Editing a nanobody against an IrrE N-terminal-like domain

Our target is a bacterial protein containing an IrrE N-terminal-like domain, and this sequence may be just one domain of it: MLVTYFNSNKAERSLIDKALVFAKEQLLPKVRKLEIDVIMKNNMKSDGFVDVDIDDNRYFTLRIKKSQDTDDLITTIFHEFTHIMQSVKGQDIFAPSDVDYLERDYEIEAFTMQEKLLLDFKAQSDIIIV

The site spans several strands, neighbouring loops and parts of helices. Facing it is our starting nanobody: QVQLVESGGGSVQAGGSLRLSCAASGSISSLNIMAWFRQAPGKGREGVAVIFDFTEYADAVKGRFTISQDNAKNTLYLQMNSLKPEDTAMYYCAAGKYSHFSYNALAPEVYDYWGQGTQVTVSS

Predicted structure:
Amino acid sequence: MLVTYFNSNKAERSLIDKALVFAKEQLLPKVRKLEIDVIMKNNMKSDGFVDVDIDDNRYFTLRIKKSQDTDDLITTIFHEFTHIMQSVKGQDIFAPSDVDYLERDYEIEAFTMQEKLLLDFKAQSDIIIV
Amino acid sequence: QVQLVESGGGSVQAGGSLRLSCAASGSISSLNIMAWFRQAPGKGREGVAVIFDFTEYADAVKGRFTISQDNAKNTLYLQMNSLKPEDTAMYYCAAGKYSHFSYNALAPEVYDYWGQGTQVTVSS
């Protein structure tokens, strides 16, 4: 997994990197190529958003709202990584036209998974609360 | 149906400014993303600026162009400052439905509706 960071400070990069590594191990352990651009944004309405590159279905852009506390930031990472997992698995199983029909169910899964991953992550590591 | 109509194009000297407008009408309640694209002669259509939950710009225009929307109107704007000859292109307004499973928003495949374009010509 290759991660490139934009508009982030050292503490943000360290925390996000640990959360991404954990999420990758839990959700996509067998995926060898995964590239993620992480862009911290001051002016977002939502806490996070992820999209996939049209020419490379293993290349994602993850946009994250600045000024989240540590638990919210980690939760956001796990929510958006669940969408990365759904995209990767959907590309192997589902046609793109089926995705719009399933969007609500995918959000329910992402909300469920973010809570599970947050609890497991905190149980495995000493997370510095910033 | 959705209609997109661009205006504000024209000729300007390098270093000048232009403001493009795009009026959206019709069945627009399901649309949640708008963008400006451009196409120079002999080139593909390239993303310029996007407005959604966040704004995003092509690297070539960052710091020079500003995308905005009128909150009360279905009108998209592109403020273009410090124009360069390489900004010469046909500029298109685009709109669509964007979700977590969409491609990068600078990709034209994200957008369902397109205007007819407005020409911007920047002379040295």

Target and binder are modelled together, so every structure and outcome here is computed rather than measured. Residues are numbered sequentially along each chain, not by an antibody scheme. Edits are always to the nanobody, and each variant is compared with the reference, the best design so far.

1. We begin in CDR3 with Tyr103→Asp and Asn104→Gly. The tyrosine rests on target Ile54, and the asparagine makes a backbone hydrogen bond with target Val52. Predicted binding is weaker, and the model cannot place the nanobody reliably. Glycine's flexibility may loosen that backbone pairing.

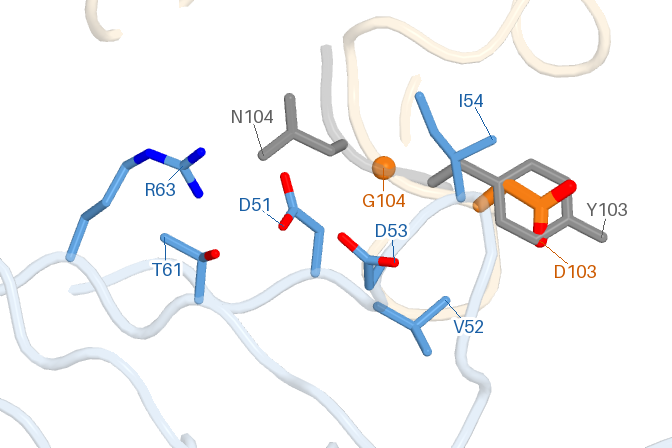
Tyr103→Asp and Asn104→Gly near target Val52 and Ile54, with old side chains gray, new ones orange and target residues blue. In every panel, a dashed line is a polar contact in that particular model; some don't hold up in repeat predictions, and the text doesn't count them.

2. Next come Ser99→Pro and Phe101→Lys. The serine grazes target Phe49 and Glu103, while the phenylalanine lies against target Gln86 and Tyr106. The variant ranks lower, with no dependable pose. A flexible, charged lysine may be a poor substitute for the ring.

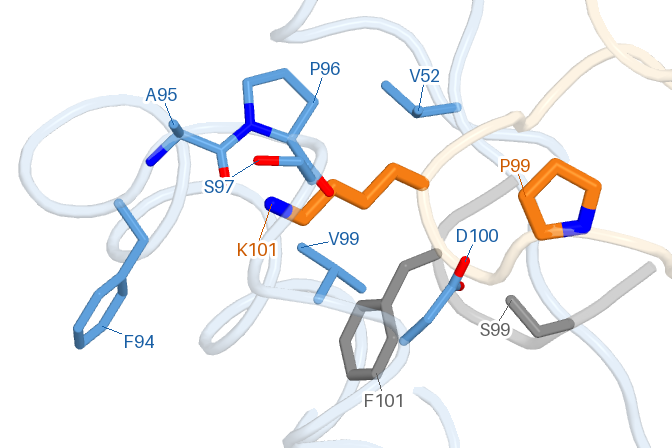
Ser99→Pro and Phe101→Lys, overlaid on the reference pose near target Val52 and Phe94.

3. Now take Asp53→Asn, Phe54→Val, Phe101→Met and Asn104→Ser. In CDR2, the aspartate hydrogen-bonds to target Lys45 and Ser46, and Phe54 covers target Met44, Phe49 and Arg63. The other two contact the target's helices and Val52, respectively. The set is expected to reduce affinity and leaves the placement uncertain, perhaps because two rings go at once.

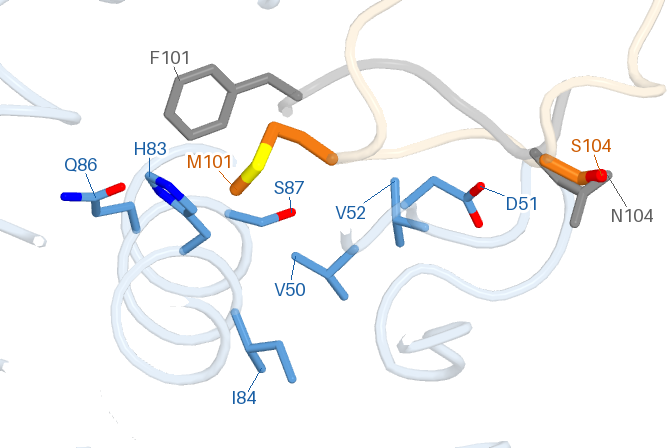
Phe101→Met and Asn104→Ser, overlaid on the reference pose near target Val52, His83 and Gln86.

4. Phe54→Leu and Thr55→Asn alter that same CDR2 ring and its neighbour, whose backbone bonds to target Lys41. By the model, this variant is less likely to bind, and no clear pose emerges. Leucine is hydrophobic, but may lack the breadth this patch needs.

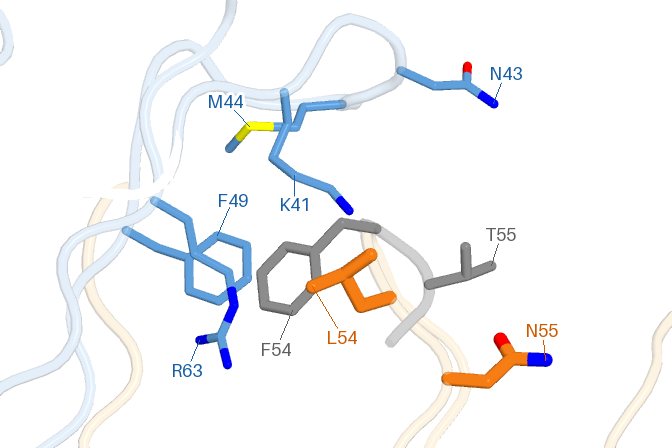
Phe54→Leu and Thr55→Asn beside target Lys41, Met44, Phe49 and Arg63.

5. Here we combine Asp53→Ile, Thr55→Ser, Tyr98→Ile and Phe101→Leu. Tyr98 leans on target Phe49 and hydrogen-bonds to target Asp51; the others hold the contacts we have seen. The combination is predicted to diminish binding, with no settled pose. Isoleucine cannot replace either side chain's hydrogen bonding, which may contribute.

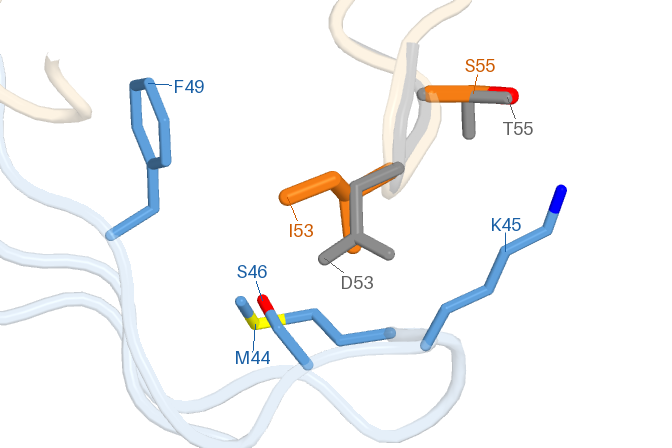
Asp53→Ile and Thr55→Ser, overlaid on the reference pose by target Lys45 and Ser46.

6. Asp53→Glu and Phe54→Ile revisit the CDR2 contacts around target Met44 to Ser46. With them come Ala107→Leu and Glu109→Leu, where the alanine skims target Ile54 and the glutamate rests on it. The variant ranks lower and its position is unresolved. Losing the ring is again a suspect.

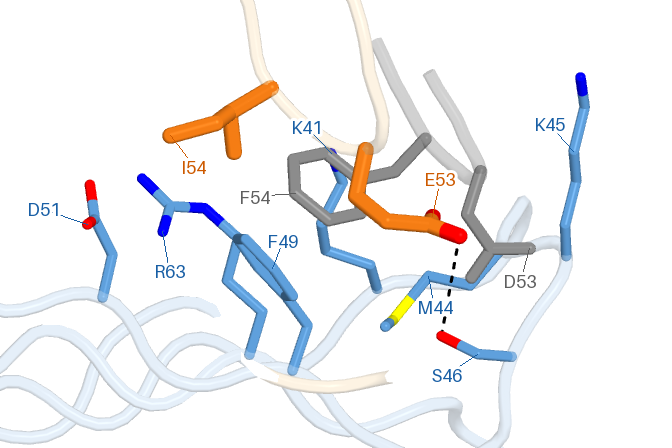
Asp53→Glu and Phe54→Ile near target Met44, Lys45, Ser46 and Phe49.

7. Phe101→Leu and Tyr103→Asp replace the rings touching target Gln86 and Tyr106, and target Ile54, respectively. Predicted binding is weaker, without a trustworthy pose. Besides the lost packing, the new aspartate may be repelled by the acidic stretch around target Asp51.

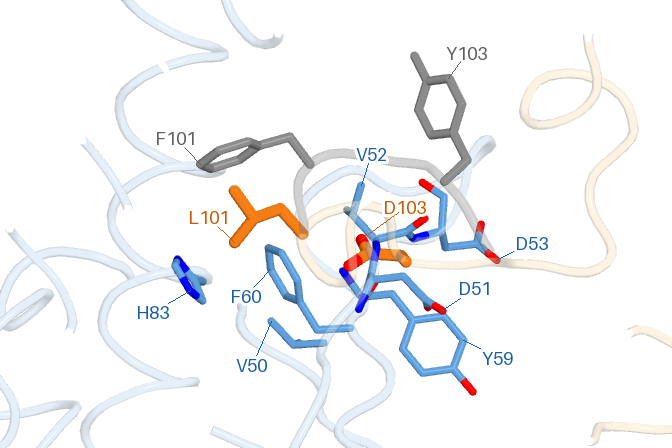
Phe101→Leu and Tyr103→Asp, overlaid on the reference pose near target Asp51, Val52 and His83.

8. Consider Glu56→Asp, Tyr103→Arg, Ala105→Ile and Leu106→Tyr. The glutamate forms a salt bridge with target Arg63, the tyrosine rests on target Ile54, the alanine grazes target Asp51, and the leucine has no lasting contact. These edits are predicted to boost binding, and all four enter the reference. Asp56 keeps the salt bridge, and Ile105 adds a backbone hydrogen bond to target Asp51. Arg103 brushes target Asp51 and Asp92, and the new Tyr106 brushes target Ile54. Binder Asn104 now packs against that isoleucine and bonds differently to target Val52, while binder Tyr98 loses its hydrogen bond and Glu109 its packing. A closer fit along the strand and a positive charge near acids may help, though no edit is tested alone.

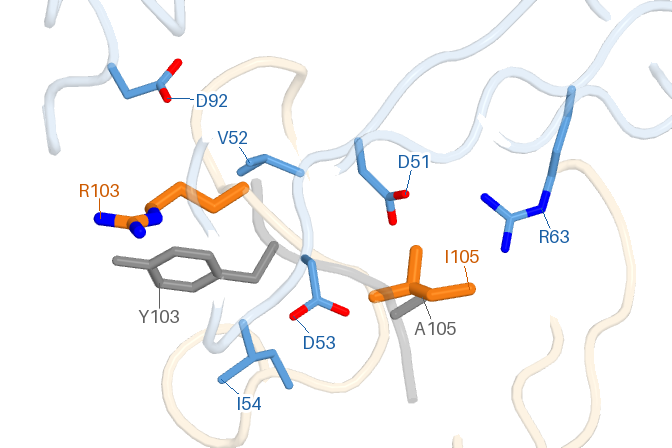
Tyr103→Arg and Ala105→Ile near target Asp51, Ile54 and Asp92.

9. We move to Asp53→Thr, Thr55→His, Arg103→Lys and Tyr106→Arg. The first two residues bond to target Lys45, Ser46 and Lys41; the last two touch the target only lightly. The variant ranks far lower and cannot be placed with confidence. Threonine may not reproduce the aspartate's hydrogen bonds.

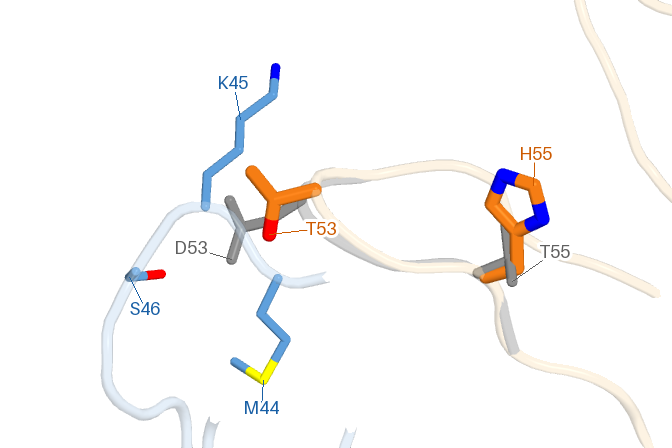
Asp53→Thr and Thr55→His, overlaid on the reference pose by target Met44, Lys45 and Ser46.

10. Asp53→Glu lengthens the acid bonded to target Lys45 and Ser46, and Ser99→Tyr enlarges a residue that skims target Glu103. The pair is expected to reduce affinity. Glu53 keeps the bonds to target Ser46 but loses the one to the target Lys45 backbone, while Tyr99 packs against target Val99 and Glu103. The longer acid may fit the loop less neatly.

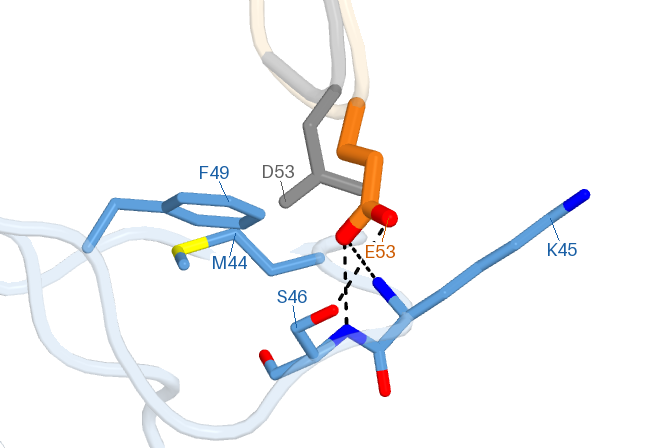
Asp53→Glu beside target Lys45 and Ser46.

11. Now we have Phe52→Ile, Asp53→Ser, Ile105→Thr and Ala107→Val. In order, the old residues lie on target Phe49, bond to the target's Lys45 loop, bond to target Asp51 and graze target Ile54. Predicted binding is much weaker, with no credible pose. Aromatic packing and hydrogen bonding in CDR2 may suffer together.

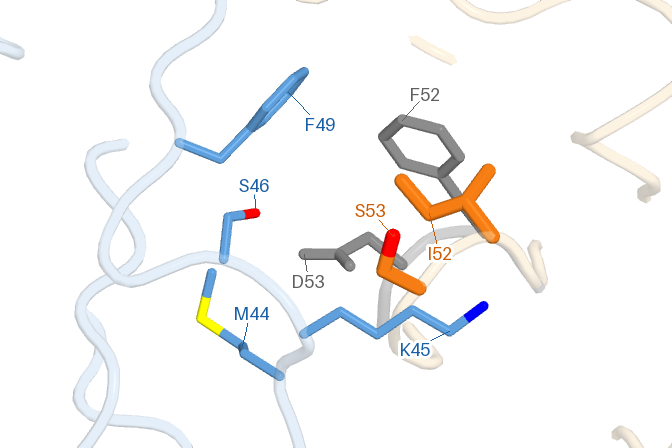
Phe52→Ile and Asp53→Ser, overlaid on the reference pose near target Lys45, Ser46 and Phe49.

12. Asp56→Asn neutralizes the partner of target Arg63, and Tyr106→Thr shrinks a residue just reaching target Ile54. The model finds this variant far less likely to bind and leaves its pose undetermined. Asparagine cannot form a salt bridge, which makes it the likelier cause.

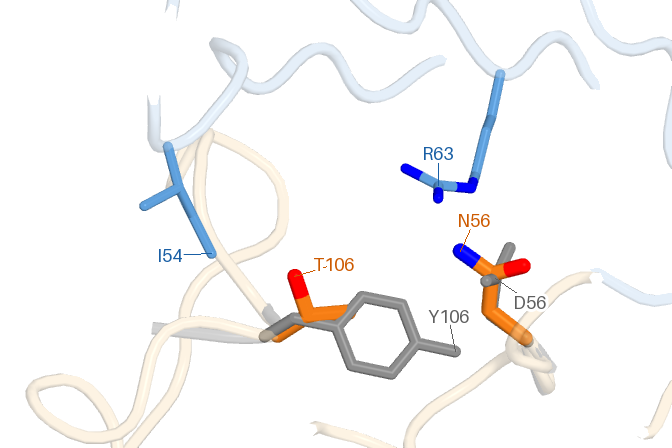
Asp56→Asn and Tyr106→Thr, overlaid on the reference pose near target Ile54 and Arg63.

13. Take Asp53→Asn, Phe54→Trp, Ile105→Glu and Tyr106→Trp. The aspartate holds the target's Lys45 loop, and the phenylalanine covers target Lys41, Met44, Phe49 and Arg63. The isoleucine bonds to target Asp51, and the tyrosine skims target Ile54. The variant ranks lower. Asn53 and Trp54 preserve their predecessors' contacts, Glu105 trades its backbone bond for a salt bridge with target Arg63, and Trp106 loses steady contact. Salt bridges also link binder Asp56 to target Lys41 and binder Lys97 to target Asp100, and binder Tyr98 regains its hydrogen bond. However, binder Asn104 loses its bond to target Val52. The new charge pairs may not compensate for a looser hold on the strand.

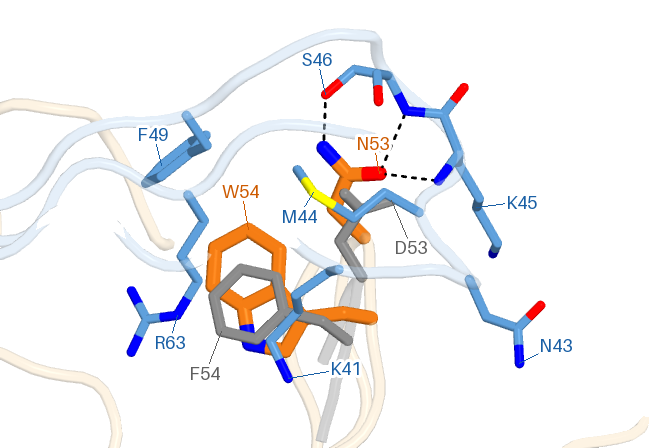
Asp53→Asn and Phe54→Trp near target Lys41, Met44, Lys45, Ser46 and Phe49.

14. Next are Phe52→Trp, Asp56→Asn, Tyr98→Phe and Glu109→Arg. Both old rings lie on target Phe49, the aspartate pairs with target Arg63, and the glutamate grazes target Phe94. The set is predicted to diminish binding sharply, with no reliable placement. Neutralizing Asp56 again accompanies a large drop, though other edits could share the blame.

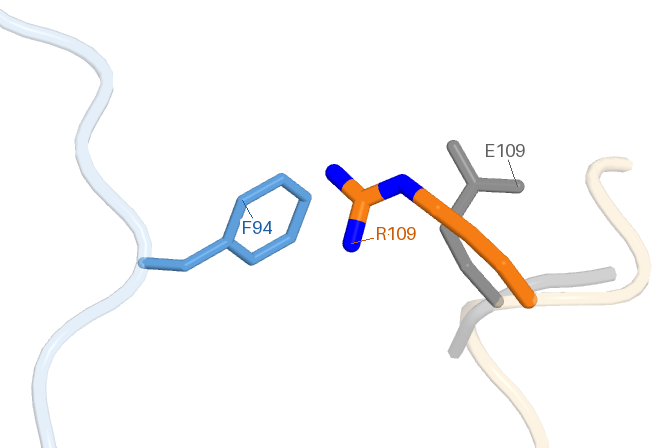
Glu109→Arg, overlaid on the reference pose near target Phe94.

15. Phe54→Val shrinks the ring covering target Lys41, Met44, Phe49 and Arg63, while Ala107→Met extends a residue skimming target Ile54. Predicted binding is far weaker and the pose uncertain. Valine is probably too small to span that patch.

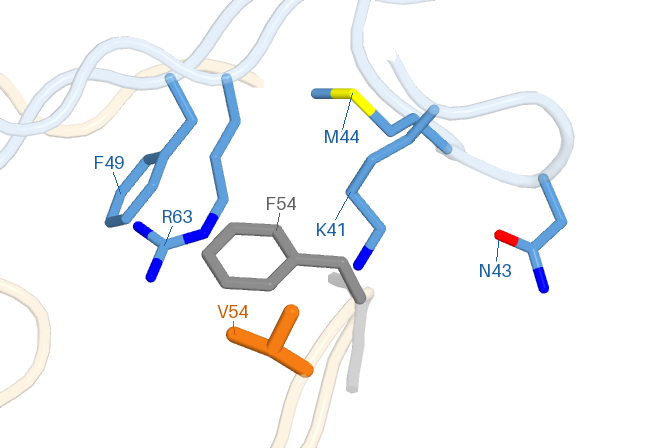
Phe54→Val facing target Lys41, Met44, Phe49 and Arg63.

16. Ser99→Pro and Asn104→Ser change a residue grazing target Glu103 and one that bonds to target Val52 and rests on target Ile54. The pair is expected to enhance affinity greatly, and both edits are kept. Pro99 packs against target Phe49, while Ser104 pairs backbones with target Val52 and still touches target Ile54. Binder Phe101 leaves target Glu103, meets target Val50 and also pairs backbones with target Val52; binder Asp53 gains contact with target Met44. Proline may stiffen CDR3 while the smaller serine lets it settle along the strand. Each edit appeared earlier in a lower-ranking variant, but on the starting design and with Phe101 replaced.

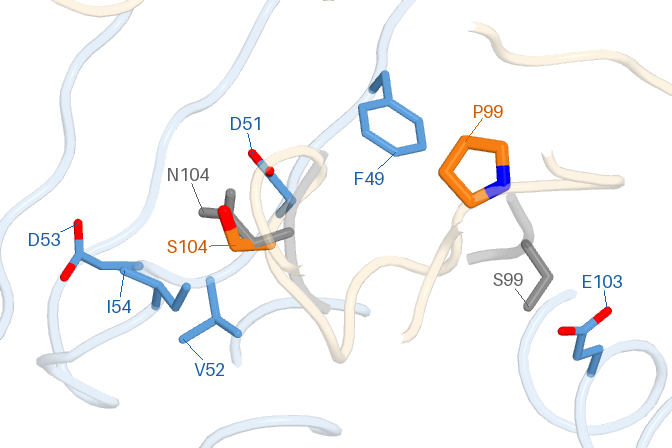
Ser99→Pro and Asn104→Ser near target Phe49, Val52 and Ile54.

The best design overall carries Glu56→Asp, Ser99→Pro, Tyr103→Arg, Asn104→Ser, Ala105→Ile and Leu106→Tyr. It ranks far higher than the start, with moderate confidence in its predicted interface: QVQLVESGGGSVQAGGSLRLSCAASGSISSLNIMAWFRQAPGKGREGVAVIFDFTDYADAVKGRFTISQDNAKNTLYLQMNSLKPEDTAMYYCAAGKYPHFSRSIYAPEVYDYWGQGTQVTVSS

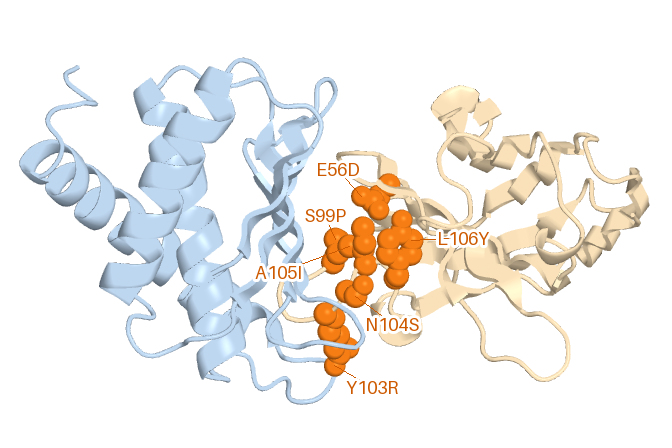
The final complex, with the target pale blue, the binder pale orange and side chains that differ from the start as orange spheres.

So what does this target want? Since edits always came in groups, each preference is an inference. In CDR2, the predictions favor aromatic rings at 52 and 54 around target Phe49, aspartate at 53 for the target's Lys45 loop, threonine at 55 with its backbone bond to target Lys41, and an acid at 56 for target Arg63.

In CDR3, they favor backbone hydrogen bonds to target Asp51 and Val52, made by Phe101, a small Ser104 and a hydrophobic Ile105. Pro99 rests on target Phe49, His100 on target Phe94 and Glu103, and the ring of Phe101 against the target's helices. They disfavor replacing the rings at 54 or 101 with non-aromatic side chains, neutralizing 56, putting aspartate at 103, and trading the strand's hydrogen bonds for extra salt bridges.